# Substitutions in a minibinder against a plasmid stabilization protein

The target was a plasmid stabilization protein from Micrococcales.

Target sequence: MPRPLRTTEYTILLANRAAEQGWRDVVATQRNAVAAAWDRLTTDPLTEDLACHALRGELGVVTHSGRQWVRRQFELKRGARIWSTVDEETRTVHVLAVHTHHLNATK

Starting binder sequence: MSFEERAEELKRRLRALAERARREGLFERAIVNGNAAPLASLIYLLELFEGRGENSLSKYISPRMSPEEREAVLDEIAERVEEIAEEIEELAR

Predicted structure:
Amino acid sequence: MPRPLRTTEYTILLANRAAEQGWRDVVATQRNAVAAAWDRLTTDPLTEDLACHALRGELGVVTHSGRQWVRRQFELKRGARIWSTVDEETRTVHVLAVHTHHLNATK
Amino acid sequence: MSFEERAEELKRRLRALAERARREGLFERAIVNGNAAPLASLIYLLELFEGRGENSLSKYISPRMSPEEREAVLDEIAERVEEIAEEIEELAR
Repeated sequence: MPRPLRTTEYTILLANRAAEQGWRDVVATQRNAVAAAWDRLTTDPLTEDLACHALRGELGVVTHSGRQWVRRQFELKRGARIWSTVDEETRTVHVLAVHTHHLNATK
Repeated sequence: MSFEERAEELKRRLRALAERARREGLFERAIVNGNAAPLASLIYLLELFEGRGENSLSKYISPRMSPEEREAVLDEIAERVEEIAEEIEELAR
């Protein structure tokens, strides 16, 4: 069953240089997981599940471009996480950070 | 171990991790970018088990699920809890 795909899908923007670098790093190391994240973020970024959800508490709000937004997390493999906000007016997902968790490397 | 016992054990473990994070000031340190993600995951899961606000296990556990499906949800959560515990150890260093 086909999905509506046209202009109603969300655009993903990497909001800063650190997010761009982190995105490249996860594409290089876990491409299939990033592809799944891309598909989810472009088609249904607001539905809640264990992998993709709004953050809670103090971490759940972020200021970006002078506005406050709900901060959302998408969990990749091996502890990597995408932090984003969803602008429903412009249908844009702003990726604010890509955390590449390196348990052994960061010690 | 029953489903309910497993769920309660995970809840106790999440509470212990959260207490440690508060005791060691990790939330204050995590306001700096780059190290807050494990704490965000910890808060989310703990709230899921405590059922606060809109965030409860009923988001992922349905009475229509088979026992195997319910256990699979807990298996996934248990794996994430262990990953968070390792990340908390790293942050506490």

All structures and binding outcomes here were computed, with no experimental measurements behind them.

## 1. Ala40Met and Tyr60Phe

Binder Ala40, in helix 3, rested against target Leu55 and Leu59. The binder's loop residue Tyr60 lay on target Asp49 and Leu50 and hydrogen-bonded to their backbone. The model suggested that Ala40Met with Tyr60Phe left affinity lower than before, so the starting design remained the running best. The mutant could not be placed reliably. Added bulk, the missing hydroxyl or both may have been responsible.

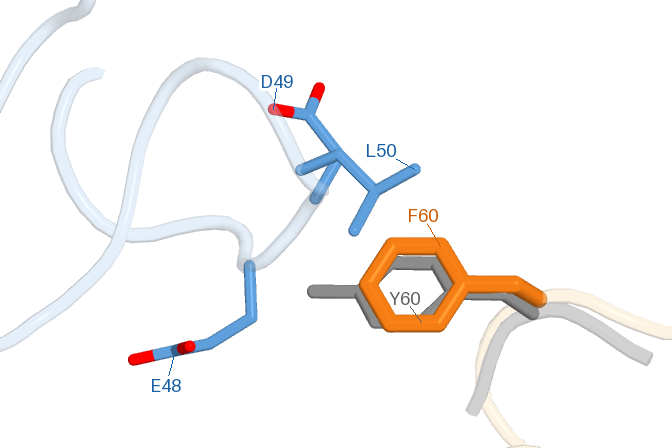
Tyr60Phe overlaid on the earlier design's pose, with the old side chain gray, the new one orange, and target Glu48, Asp49 and Leu50 blue. Dashes in these pictures mark polar contacts in a single prediction; some don't hold up in repeat predictions, and the text doesn't count them.

## 2. Tyr44Val

Binder Tyr44, in helix 3, hydrogen-bonded to target Glu48 and leaned against His53 and Arg56. Predicted binding for Tyr44Val was worse than that of the running best, and it was discarded. No dependable binding geometry emerged, but short, branched valine probably could not cover the same surface as the ring.

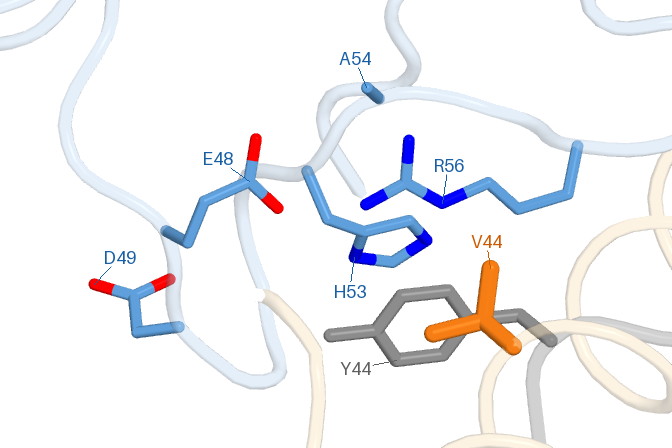
Tyr44Val near target Glu48, His53 and Arg56.

## 3. Tyr44Asn

The same binder tyrosine, with its contacts to target Glu48, His53 and Arg56, became asparagine. This mutant was dropped, as it was predicted to bind worse. Its placement was uncertain. Asparagine can form hydrogen bonds but is shorter and has no ring, suggesting that polarity alone was insufficient here.

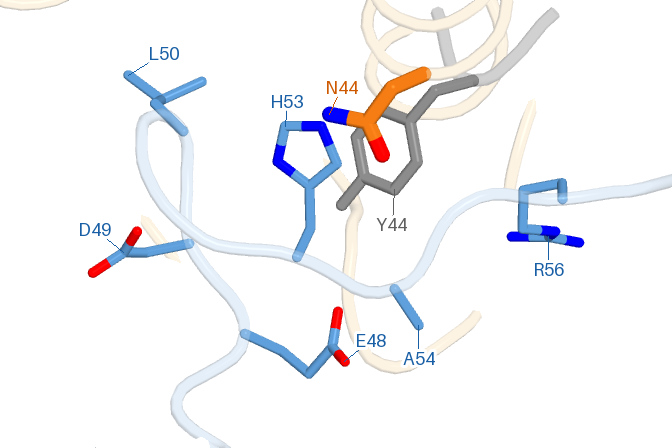
Tyr44Asn near target Glu48, His53 and Arg56.

## 4. Tyr44Phe

This substitution kept the binder's ring but removed the hydroxyl that bonded to target Glu48. With Tyr44Phe in place, binding was expected to increase, and the mutant became the running best.

Phe44 still met target His53 and Arg56 and added Leu50, while binder Glu90 gained a hydrogen bond to target His101. Binder Lys59 lost its salt bridge to target Glu48, binder Tyr60 its hydrogen bond to the target's Asp49 backbone, and binder Glu76 its contact with target Leu50. A nonpolar ring beside that leucine apparently outweighed these losses, perhaps because burying a hydroxyl means stripping away its water.

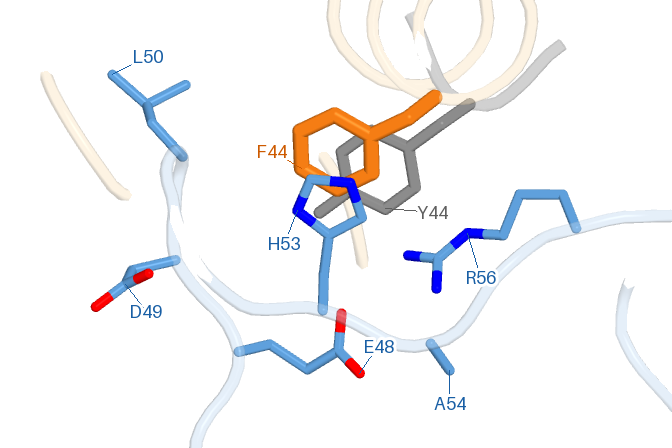
Tyr44Phe among target Glu48, Leu50, His53 and Arg56.

## 5. Ala37Thr and Asn55Tyr

Binder Ala37, in helix 3, nestled against target Trp83 and His99, while the binder's loop residue Asn55 only grazed target Arg56. Carrying Ala37Thr and Asn55Tyr, the binder was predicted to underperform the running best by a wide margin, and neither was kept. Its contacts could not be assigned. Threonine may have crowded the target's rings, or tyrosine disturbed the binder's loop.

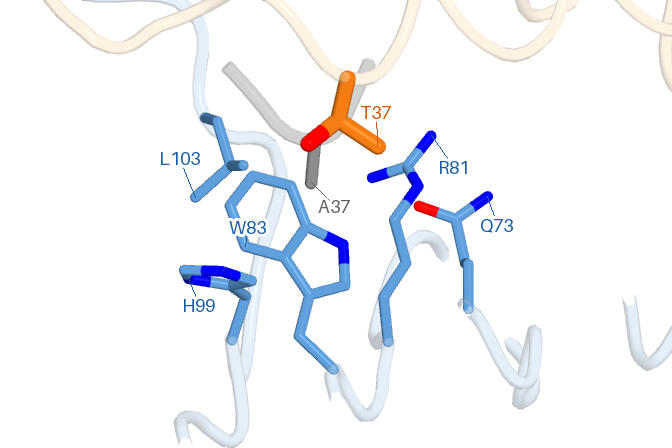
Ala37Thr near target Arg81, Trp83 and His99.

## 6. Ala37Asp and Tyr60Pro

Binder Ala37, against target Trp83 and His99, became aspartate, and binder Tyr60, against target Asp49 and Leu50, became proline. The mutant was modelled as a far worse binder than the running best and was set aside. There was no trustworthy pose to inspect. Burying a charge and replacing an aromatic contact with rigid proline were both plausible costs.

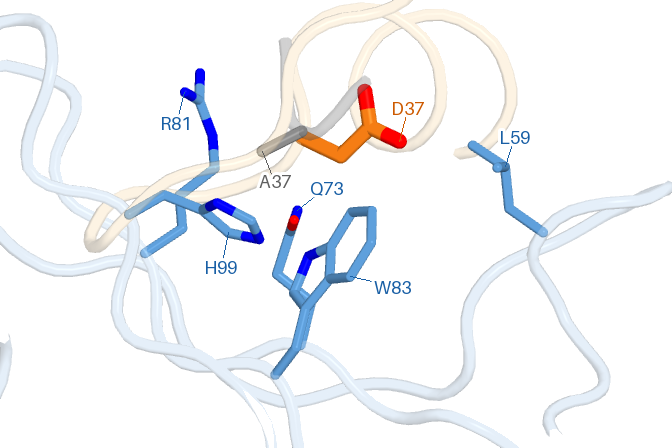
Ala37Asp overlaid on the earlier design's pose, near target Arg81, Trp83 and His99.

## 7. Pro38Asp

Binder Pro38, in helix 3, just brushed target Arg81. The model suggested that Pro38Asp left affinity far lower than before, so proline stayed. Although aspartate can pair with arginine, no convincing complex emerged. Proline near the start of a helix can fix its geometry, which may have mattered more than charge.

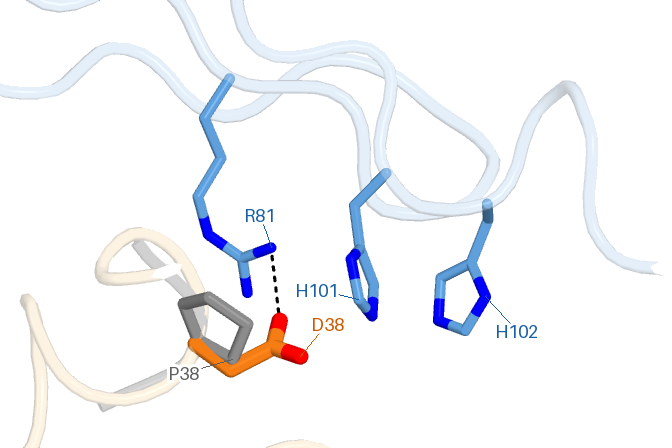
Pro38Asp near target Arg81, His101 and His102.

## 8. Ala40Phe

In the running best, binder Ala40 touched target Leu55. Predicted binding for Ala40Phe was far worse, and alanine was retained. The bound arrangement was unresolved, but a space too tight for large side chains would fit both this result and the earlier mutant containing Ala40Met.

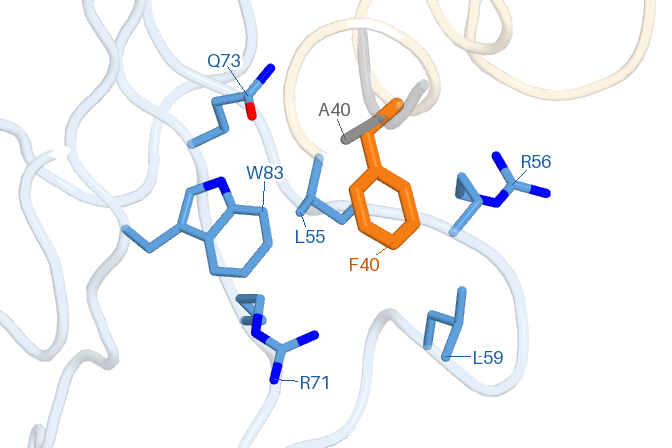
Ala40Phe near target Leu55, Leu59 and Trp83.

## 9. Phe44Tyr and Glu71Arg

Binder Phe44 contacted target Leu50, His53 and Arg56, whereas binder Glu71, in helix 4, had no lasting contact with the target. The mutant with Phe44Tyr and Glu71Arg was dropped for weaker predicted binding.

Tyr44 lost target Leu50, and binder Arg71 found no steady target partner. The earlier contacts of binder Lys59, Tyr60 and Glu76 returned, but hydrogen bonds from binder Ser41 to target Glu75 and from binder Glu90 to target His101 disappeared. This near reversal of mutant 4 pointed to the hydroxyl, although Glu71Arg could have contributed.

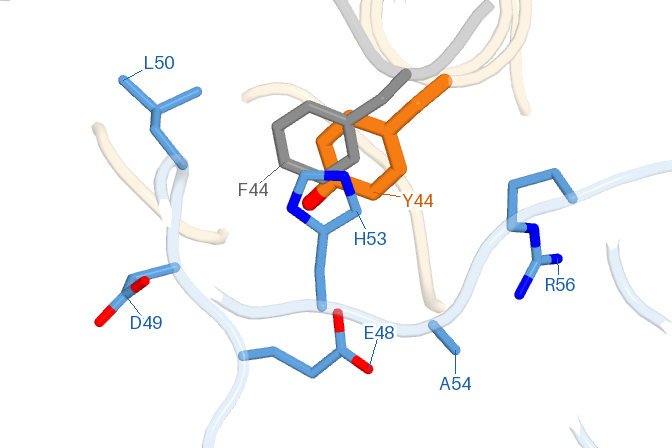
Phe44Tyr near target Glu48, Leu50, His53 and Arg56.

## 10. Phe44Tyr and Asn55Ala

Binder Phe44, against target Leu50, His53 and Arg56, again became tyrosine, while binder Asn55, at the fringe of target Arg56, became alanine. With both in place, binding was expected to decrease sharply, so the running best stood. No reliable pose was found. The steeper fall than in mutant 9 hinted that Asn55Ala carried its own cost.

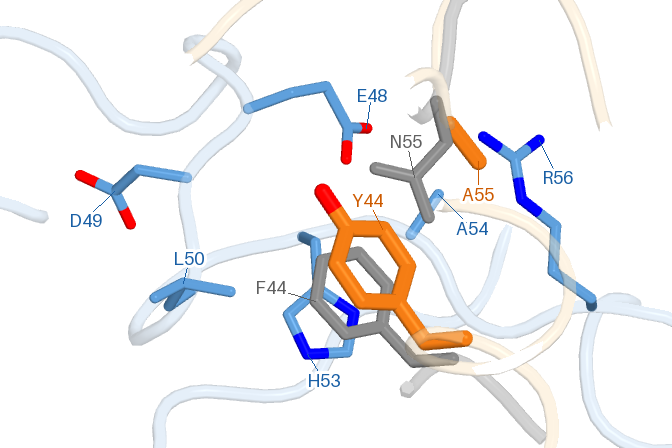
Phe44Tyr and Asn55Ala, with target Leu50, His53 and Arg56.

## 11. Ile77Lys

Binder Ile77, in helix 4, pressed against target Leu50. The binder carrying Ile77Lys was predicted to fall far short of the running best and was rejected. Its position on the target remained unclear, but a charged lysine was probably a poor partner for the hydrophobic leucine.

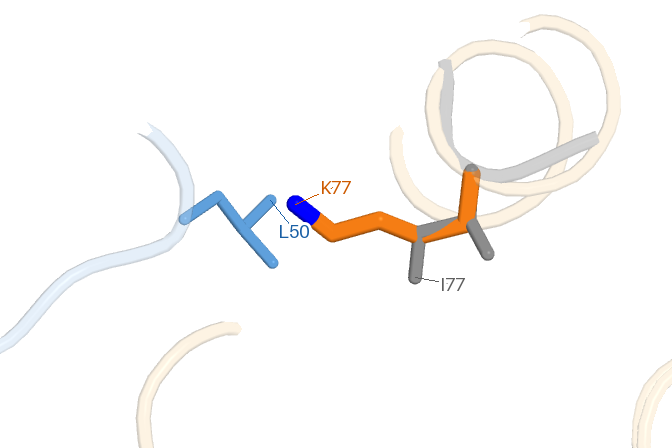
Ile77Lys overlaid on the earlier design's pose, beside target Leu50.

## 12. Glu87Leu

Binder Glu87, in helix 4, formed a salt bridge with target Arg81 and touched His102. The Glu87Leu mutant was computed to be a much worse binder than the running best, so glutamate stayed. The new contacts were uncertain, but leucine cannot form a salt bridge, making lost charge pairing a likely cause.

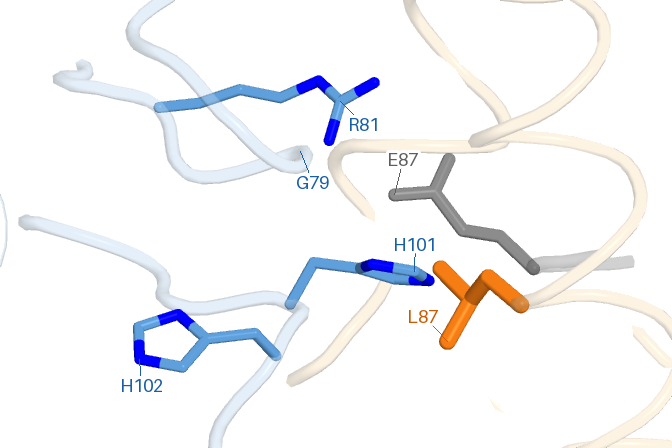
Glu87Leu near target Arg81, His101 and His102.

## 13. Glu47Asp and Glu83Asn

Binder Glu47, in helix 3, lay along target Arg56 and formed a salt bridge with it. Binder Glu83, in helix 4, scarcely reached target Gly79. The model suggested that Glu47Asp with Glu83Asn left affinity far higher than before, and both entered the running best.

Asp47 kept the salt bridge, although it and binder Ile43 no longer packed against target Arg56. Binder Asn83 settled against target Arg78. The shorter side chains may have allowed a closer fit, but neither substitution could be credited separately.

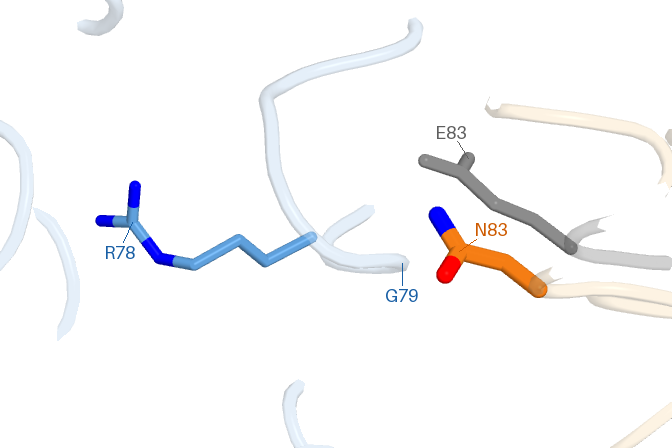
Glu83Asn beside target Arg78 and Gly79.

## 14. Phe27Arg and Glu54Gly

Neither binder Phe27, in helix 2, nor binder Glu54, in a loop, touched the target consistently. Predicted binding for Phe27Arg with Glu54Gly was better than that of the running best, and both were carried forward.

Arg27 formed a salt bridge with target Glu58, binder Ala37 regained contact with target Arg81, and binder Gly54 made no steady target contact. The new charge pair plausibly extended the interface, though glycine's effect on the loop could not be excluded.

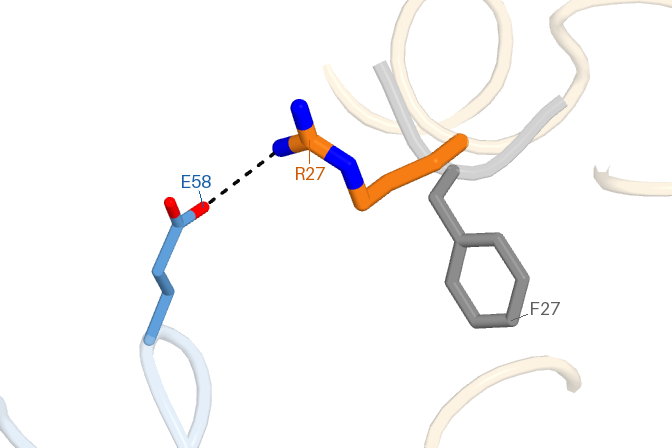
Phe27Arg beside target Glu58.

## 15. Asn55Ala

By now, binder Asn55 had no persistent contact with the target. The Asn55Ala mutant was dropped, with far worse predicted binding. Alanine made no steady target contact either, while binder Asp47 gained packing against target Arg56 and binder Arg52 gained a backbone hydrogen bond to it. These contacts did not explain the loss. Asparagine may have supported the loop's shape, consistent with mutants 5 and 10.

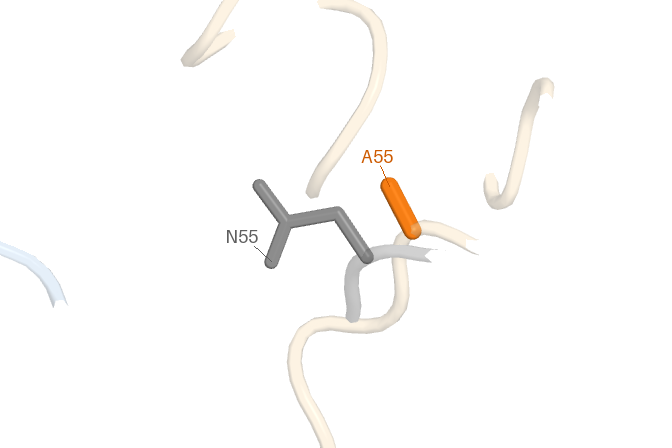
Asn55Ala, with no target residue close enough to be drawn.

## 16. Phe44Tyr and Asn83Asp

Binder Phe44 sat against target Leu50 and His53, and binder Asn83 against target Arg78 and Gly79. The mutant with Phe44Tyr and Asn83Asp was modelled as a far worse binder than the running best and was not kept.

Tyr44 retained target His53 and hydrogen-bonded to the target's Asp49 backbone, but again lost Leu50. Binder Asp83 only skimmed target Arg78 and Gly79, despite a charge complementary to arginine. Looser packing at either site could have been responsible.

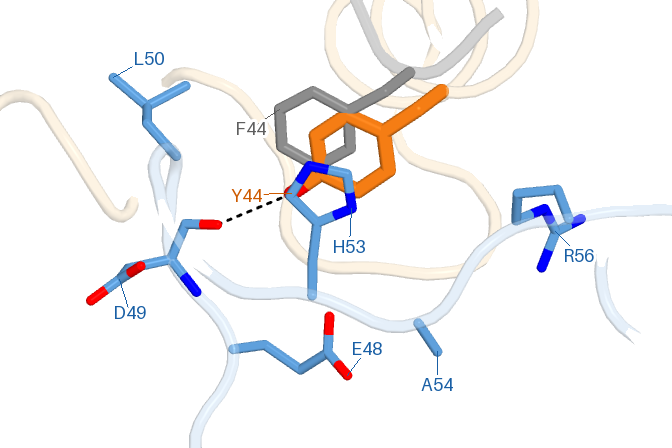
Phe44Tyr near target Asp49, Leu50 and His53.

## What the predictions favored

The best design overall was mutant 14, carrying Phe27Arg, Tyr44Phe, Glu47Asp, Glu54Gly and Glu83Asn. It was predicted to bind far better than the start, through a confidently modelled interface.

Final binder sequence: MSFEERAEELKRRLRALAERARREGLRERAIVNGNAAPLASLIFLLDLFEGRGGNSLSKYISPRMSPEEREAVLDEIAERVENIAEEIEELAR

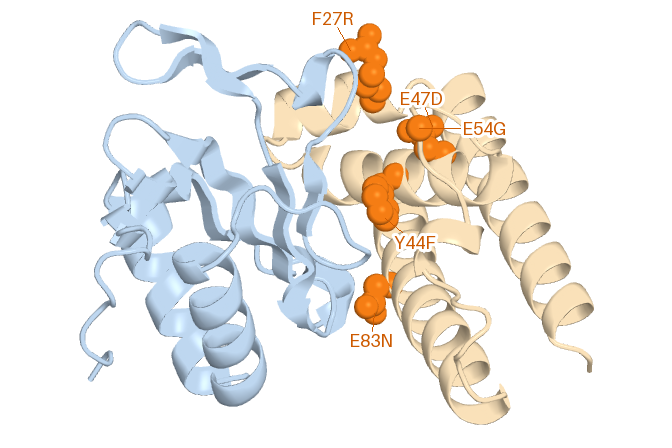
The final complex, with the target pale blue, the binder pale orange, and side chains that differ from the start as orange spheres.

Binder helices 3 and 4 carried most of the interface. The predictions favored nonpolar packing around target Leu50, supplied by binder Phe44, Ile77 and the loop's Tyr60. They favored a small side chain at binder Ala40, facing target Leu55, and probably at Ala37, facing target Trp83 and His99, although neither Ala37 nor Tyr60 was changed alone.

Around this packing, the favored design paired charges: binder Glu87 with target Arg81, binder Asp47 with target Arg56, and binder Arg27 with target Glu58. The binder's neutral Asn83 fitted against target Arg78 and Gly79, and its Ser41, never substituted, hydrogen-bonded to target Gln73, Glu75 and Arg81.

In the binder, the predictions argued against bulk at position 40, a hydroxyl or a missing ring at 44, lysine at 77 and loss of the acid at 87. They also favored keeping Pro38 and Asn55, whose replacement was costly even when they touched the target little or not at all.